The target is a peptidylprolyl isomerase from Pseudomonadota.

Target sequence: MEEYFSMNSPKFDAIEVSHILLDDEGKAKEMISYLRDDPDAFAEMAREHSIADTKDSGGVIGKVLRGSLKPDIEAKIFNAAVGDLLGPFASLDRSCFEIFAVTAKYPAQLDEDVASEIKRLLREQWLMTRAQEHIIEAL

Starting nanobody, numbered sequentially along the chain: QVQLVETGGGLVQPGGSLRLSCTASGFTFGNYLMTWYRQAPGKQRELVAVINYDGSRTNYTDSVRGRFTISRDNTKNMVYLQMNSLKPEDTAVYYCNVYPLNSWGQGTQVTVSS

The two are predicted to dock like this:
């Protein structure tokens, strides 16, 4: 199990991101275009325009564990380069639009950081899912 | 602005049940992992349950496994915690939280006492 998990583990366990949350799609598209031209303005734009509580810290979310986001969005974030901007991503009811900035990537390993309990719980479930997929394929 | 509002707490006898609700707004709810935490007086907050973006994966701390069930309804932006077979040690303020945004509600008090 550990050897299989290691062979199929994502390159990174966690990634650091910031975000801007907006209530208008057109505004979100203009915002990401602007920030691609002036990435250093991200924190200022978050403080001025984001509707998320993180606006007060310039949009900083911090570490995002693999398994904690919707898979299509997560795949884009974890495959992005440090410095990349992603989005806008709409909420289900399209009332909110979210832009992410990738600010750091961490290698796959077990440790005692701030999110360690959630990480352990998510990793345990991920291992069980991979094992079940192999059993189904063998049948 | 992210808002999380917990309801459904109360006083219940040992062995009883309660259903907690968390109403979420102001973020892309269906994209995020949601959690329940609890905090007893004089103790640190502890993780109780976790549920992924669509509710297909859940997990629990050992002390509640088999007694509590976390669920979500993404069409209503709601997270639930069904608590069965309640014990006095489950007495705490219960909070829902959105990981990794780390936004918290005011909590709802659960008291298990005869």
């Amino acid at each position: 199990m550990e050897e299989y998990f290691s062979m199929n583990s994502p390159k990174f366990d966690a990634i650091e991101v910031s975000h801007i949350l907006l209530d208008d799609e057109g505004k979100a598209k203009e915002m990401i275009s602007y920030l691609r031209d002036d990435p250093d303005a991200f924190a200022e734009m978050a403080r001025e325009h984001s509707i998320a509580d993180t606006k007060d810290s310039g949009g900083v979310i911090g570490k995002v564990l693999r398994g904690s986001l919707k898979p299509d969005i997560e795949a884009k974030i974890f495959n992005a380069a440090v410095g990349d901007l992603l989005g806008p991503f709409a909420s289900l009811d399209r009332s909110c639009f979210e832009i992410f900035a990738v600010t750091a990537k961490y290698p796959a390993q077990l440790d005692e950081d701030v999110a360690s309990e959630i990480k352990r719980l998510l990793r345990e479930q991920w291992l069980m899912t991979r094992a079940q997929e192999h059993i189904i394929e063998a049948l | 602005q992210v808002q999380l509002v917990e309801t459904g707490g109360g006083l219940v006898q040992p062995g009883g049940s309660l259903r907690l609700s968390c109403t979420a707004s102001g973020f892309t709810f269906g994209n995020y992992l949601m959690t329940w935490y609890r905090q007893a007086p004089g103790k640190q907050r502890e993780l109780v349950a976790v549920i992924n973006y669509d509710g297909s994966r859940t997990n629990y701390t050992d002390s509640v496994r088999g007694r509590f069930t976390i669920s979500r309804d993404n069409t209503k932006n709601m997270v639930y915690l069904q608590m069965n077979s309640l014990k006095p040690e489950d007495t705490a303020v219960y909070y829902c939280n959105v990981y990794p945004l780390n936004s918290w509600g005011q909590g709802t008090q659960v008291t298990v006492s005869s």

All structures and binding effects are predictions from computer-modelled interfaces, not measurements.

Due to the first substitution, p.Tyr99Pro in CDR3, the predicted interaction is undermined. Tyr99 packs against target Leu65, Ser68 and Ile118 and hydrogen-bonds to the backbone of Lys63 and Leu65. Proline, which probably lacks the reach, makes no steady contact, and the binder shifts.

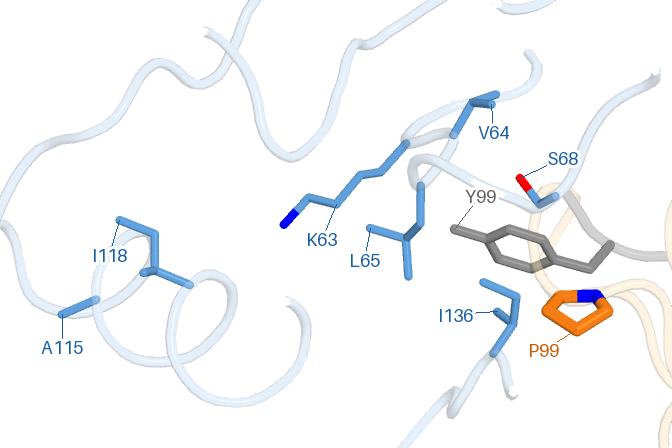
Close-up of p.Tyr99Pro with target Lys63, Leu65, Ser68 and Ile118, showing the old side chain in gray, the new in orange and the target in blue. Only one of the repeated predictions is pictured each time, with dashes for its possible hydrogen bonds; a bond that most other predictions lack is treated as absent in the text.

The p.Asn59Tyr mutant, in CDR2, looks like a setback in the model. Both side chains rest on target Leu121, so the larger ring finds no new partner, while binder Tyr32 loses its packing on target Glu98.

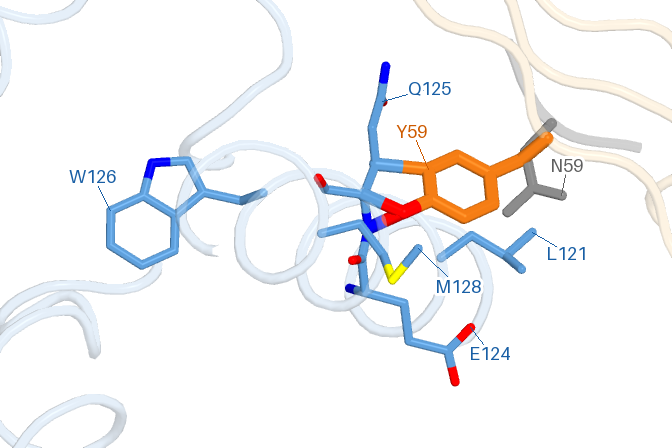
Close-up of p.Asn59Tyr with target Leu121, Glu124 and Gln125.

When p.Leu33Gln is introduced into CDR1 of the baseline, still the starting design, predicted binding declines. Leu33 packs on target Ser68 and Leu122 and shares a backbone hydrogen bond with Ser68. Polar glutamine only grazes Gly67 and Ser68, and the shifted binder loses contact with target Leu121.

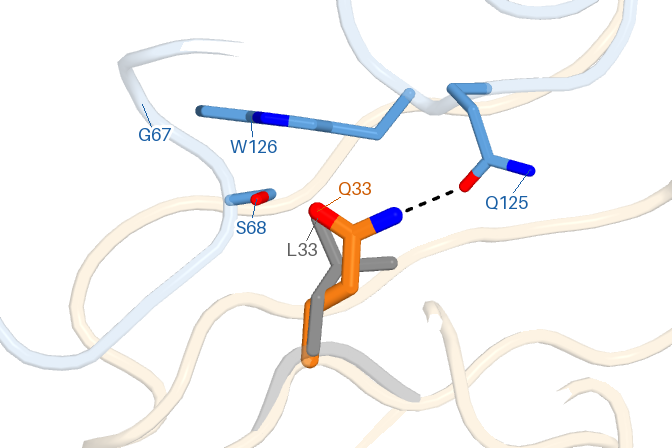
Close-up of p.Leu33Gln with target Gly67 and Ser68.

Taken alone, the CDR3 variant p.Ser103Gly is expected to bind far less tightly than the baseline. Ser103 only brushes target Asp53, yet the variant has no reliable pose. So faint a contact does not explain the loss, though glycine may loosen the loop.

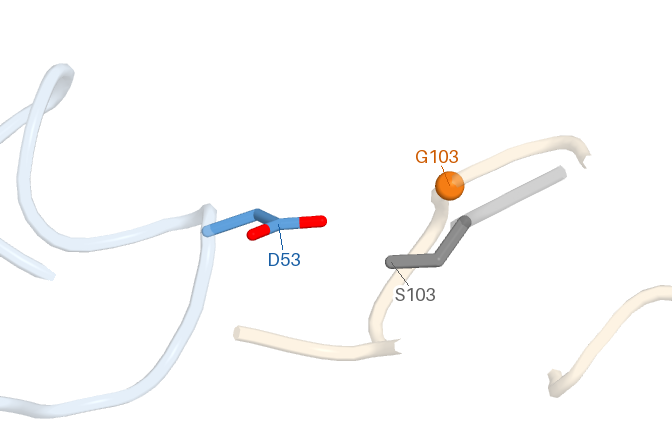
Close-up of p.Ser103Gly with target Asp53.

Due to p.Phe27His in CDR1, the modelled interaction is reinforced, and this variant becomes the baseline. Either ring lies loosely against target Leu21 and Cys96, with histidine also approaching Ser91. The pose shifts: binder Thr28 gains packing on target Glu98, while contacts with Ile51, Glu117 and Leu122 are lost. These exchanges do not clearly explain the gain.

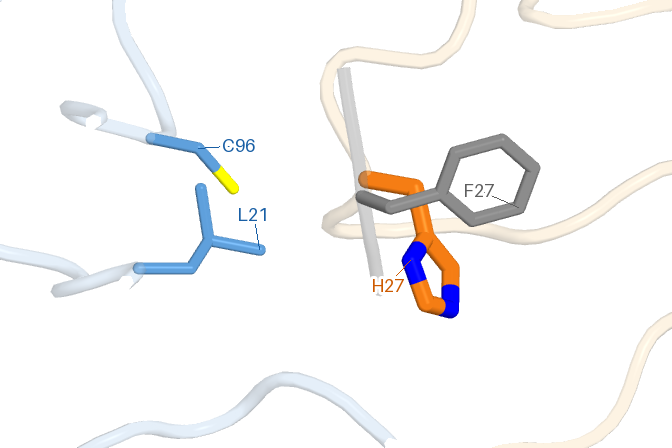
Close-up of p.Phe27His with target Leu21 and Cys96.

The neighbouring CDR1 mutant p.Gly26Tyr looks about even with the baseline in the model and is not kept. Glycine skims target Leu21, Ile51 and Cys96, and tyrosine sits just as loosely by Leu21 and Asp53. A shift restores packing on target Glu117, Leu121 and Leu122, with no evident benefit.

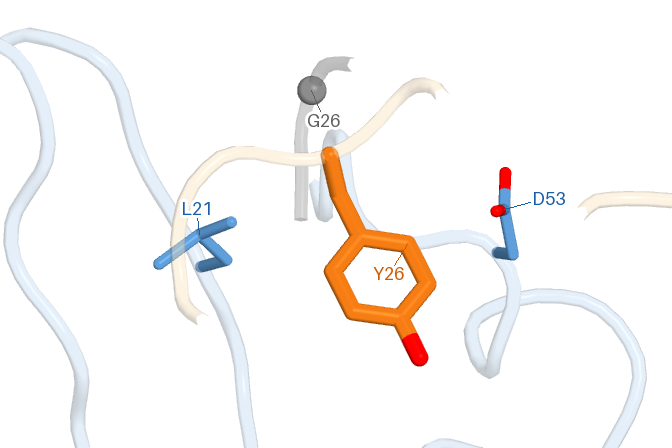
Close-up of p.Gly26Tyr with target Leu21 and Asp53.

When p.Tyr53Phe is introduced into CDR2, predicted binding weakens. Phenylalanine keeps the packing on target Lys70 and Pro71 and adds Leu69, while the shifted binder hydrogen-bonds through Gln1 to target Asp53. The contacts do not account for the decline, although the hydroxyl may suit a partly exposed site.

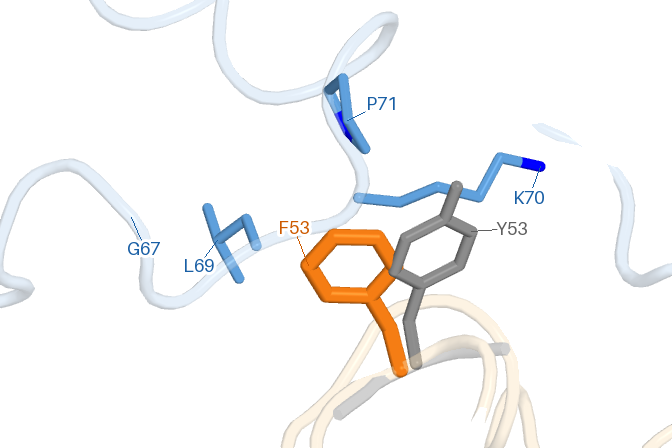
Close-up of p.Tyr53Phe with target Leu69, Lys70 and Pro71.

On its own, the CDR3 variant p.Leu101Thr is predicted to bind more tightly, and it joins His27 in the baseline. Threonine retains leucine's packing on target Ile61 and adds Thr54. In the shifted pose, binder Tyr32 gains a hydrogen bond to target His19 and packing on Ile61, and binder Pro100 meets target Gly62, though binder Ser103 loses a hydrogen bond to target Asp53. The smaller side chain may let both loops settle against the target's strands.

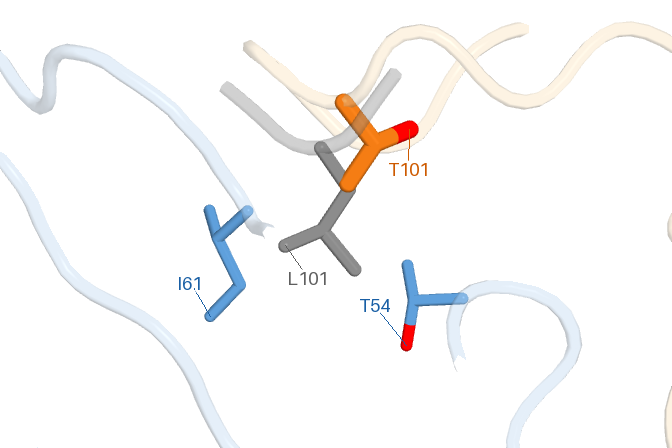
Close-up of p.Leu101Thr with target Thr54 and Ile61.

With p.Gly26Tyr applied to this new baseline, the predicted interaction is undisturbed, and glycine stays. The ring now packs on target Ile51 and Cys96, which glycine only skims, suggesting that extra contact here is worth little.

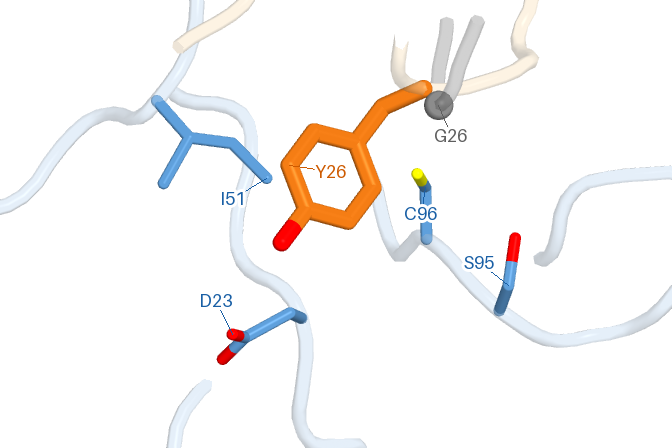
Close-up of p.Gly26Tyr with target Ile51 and Cys96.

The p.Tyr99Ile mutant looks like a large setback in the model. Tyrosine packs on target Leu65, Ser68 and Ile118, whereas isoleucine merely grazes Ser68. The pose shifts, and binder Tyr32 loses target His19 and Ile61. Hydrophobic character without the ring's reach appears insufficient.

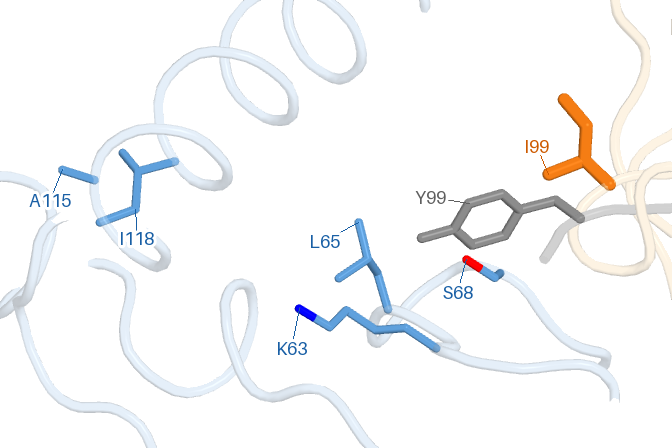
Close-up of p.Tyr99Ile with target Leu65, Ser68 and Ile118.

When p.Leu33Asp is introduced, predicted binding declines sharply. Leucine holds target Ser68 and Leu122, but aspartate yields no reliable pose. A charge is probably costly beside the nonpolar face of this target helix.

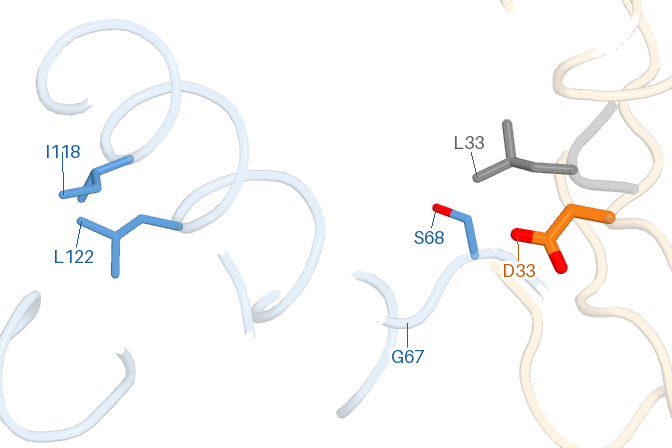
Close-up of p.Leu33Asp with target Ser68, Ile118 and Leu122.

Taken alone, the CDR1 variant p.Asn31His may well bind more tightly, the model suggests, and it is carried forward. Histidine preserves asparagine's backbone hydrogen bond with target Lys70, its packing on Ile73 and its hydrogen bond to Glu98. It adds packing on Phe89 and a hydrogen bond to the Ala90 backbone. A ring that is both aromatic and polar seems to suit this mixed site, despite a lost backbone bond between binder Val2 and target Asp53.

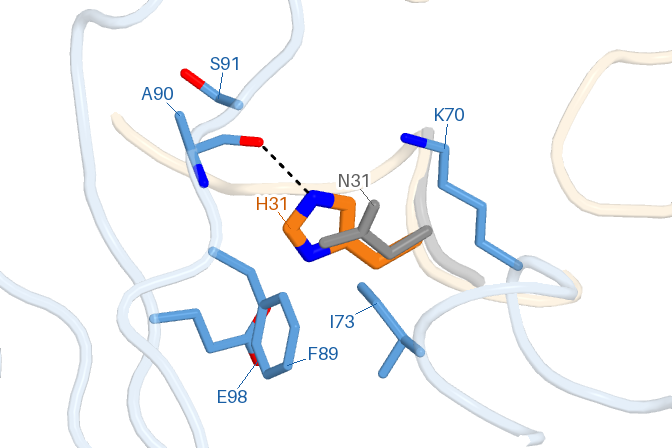
Close-up of p.Asn31His with target Lys70, Ile73, Phe89, Ala90 and Glu98.

Due to p.Gly26Ile, the computed interaction is weakened. Isoleucine packs on target Leu21, which glycine only brushes, but binder His27 moves from Leu21 to Cys96, and packing on target Asp53 and Thr54 is lost. Since tyrosine is tolerated, branching near the backbone is a likelier cause than size.

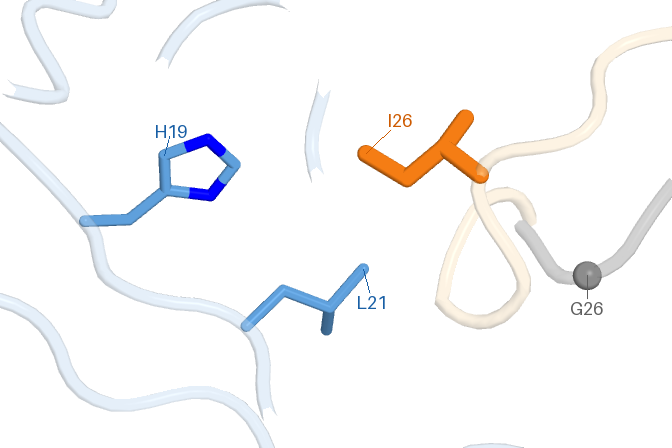
Close-up of p.Gly26Ile with target His19 and Leu21.

The CDR1 mutant p.Tyr32Glu looks far worse than the baseline in the model. Tyr32 hydrogen-bonds to target His19 and Glu98 and packs on Ile61, Leu69, Glu98 and Phe100. Glutamate gives no reliable pose, probably because it removes the ring and places a negative charge near Glu98.

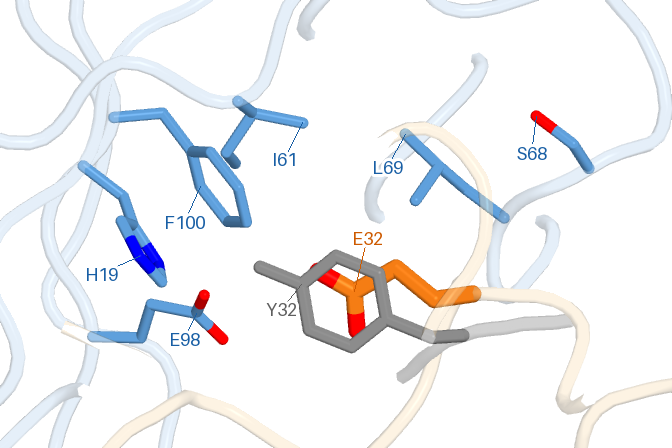
Close-up of p.Tyr32Glu with target His19, Ile61, Leu69, Glu98 and Phe100.

When p.Thr101Pro is introduced, predicted binding falls steeply. Proline still packs on target Thr54 and Ile61, but the binder shifts and loses packing on target Leu21 and Asp53, as well as that of its Tyr32 on Ile61. New contacts with target Leu92, Glu124 and Met128 do not compensate. A second proline after binder Pro100 may distort CDR3.

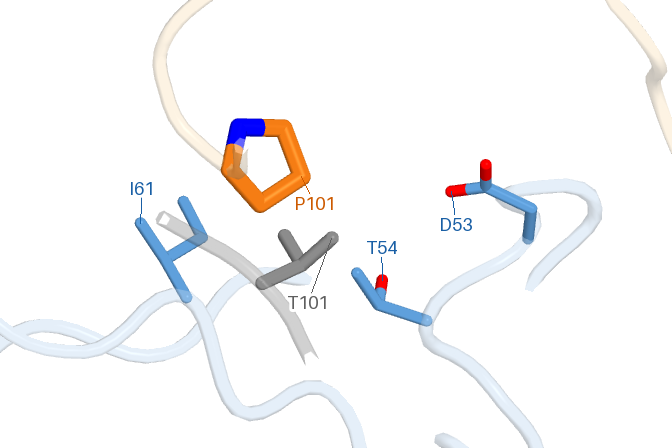
Close-up of p.Thr101Pro with target Asp53, Thr54 and Ile61.

By itself, the p.Tyr99Asn variant is expected to bind far less tightly. Asparagine gives up target Leu65 and Ile118 and only brushes Ser68, while the shifted binder loses packing on target Leu21 and Thr54. Like proline and isoleucine, it seems too short to replace the ring.

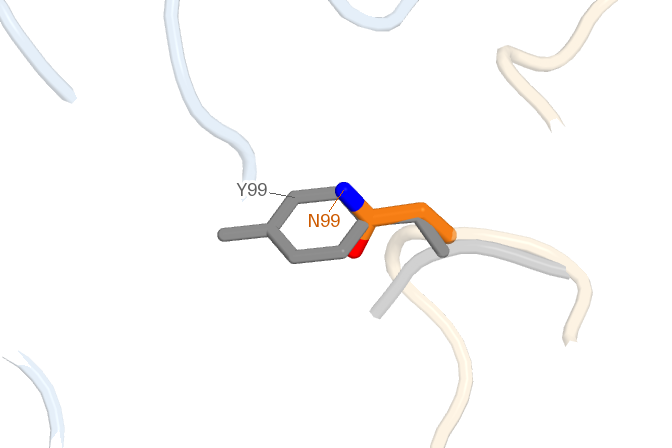
Close-up of p.Tyr99Asn, with no target residue near enough to be drawn.

Due to p.Leu33Gly, the predicted interaction is undermined. The backbone hydrogen bond with target Ser68 survives, but leucine's packing on that residue disappears. The shifted binder gains target Leu92 and loses packing on Leu21, Asp53 and Thr54. Together with glutamine and aspartate, this points to a need for nonpolar bulk.

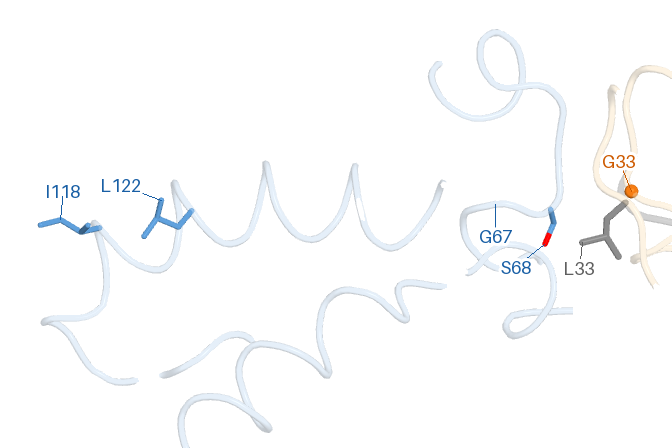
Close-up of p.Leu33Gly with target Gly67, Ser68 and Leu122.

The best design carries p.Phe27His, p.Asn31His and p.Leu101Thr. It is predicted to bind far better than the starting nanobody, with a confidently modelled interface.

Final sequence: QVQLVETGGGLVQPGGSLRLSCTASGHTFGHYLMTWYRQAPGKQRELVAVINYDGSRTNYTDSVRGRFTISRDNTKNMVYLQMNSLKPEDTAVYYCNVYPTNSWGQGTQVTVSS

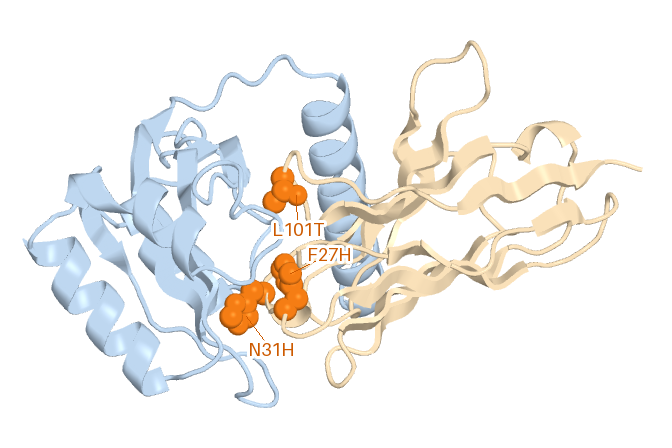
The final complex, with the target in pale blue, the binder in pale orange and the side chains that differ from the start as orange spheres.

The predictions favor an interface carried by CDR1 and CDR3. In CDR1, they favor histidine at position 27 beside target Leu21, and a polar ring at 31 that meets target Phe89, Ala90 and Glu98. Tyrosine suits position 32, where it combines packing with hydrogen bonds to target His19 and Glu98, and leucine suits 33, against target Ser68. In CDR3, they favor tyrosine at 99 to span target Leu65, Ser68 and Ile118, threonine at 101 against target Thr54 and Ile61, and serine at 103 beside target Asp53. In CDR2, Tyr53 is best retained on target Lys70 and Pro71.

The predictions disfavor acidic residues at binder positions 32 and 33, glutamine at 33, shorter side chains at 99, proline at 101, and glycine at 33 or 103. Added bulk at 26 or 59 brings no predicted benefit.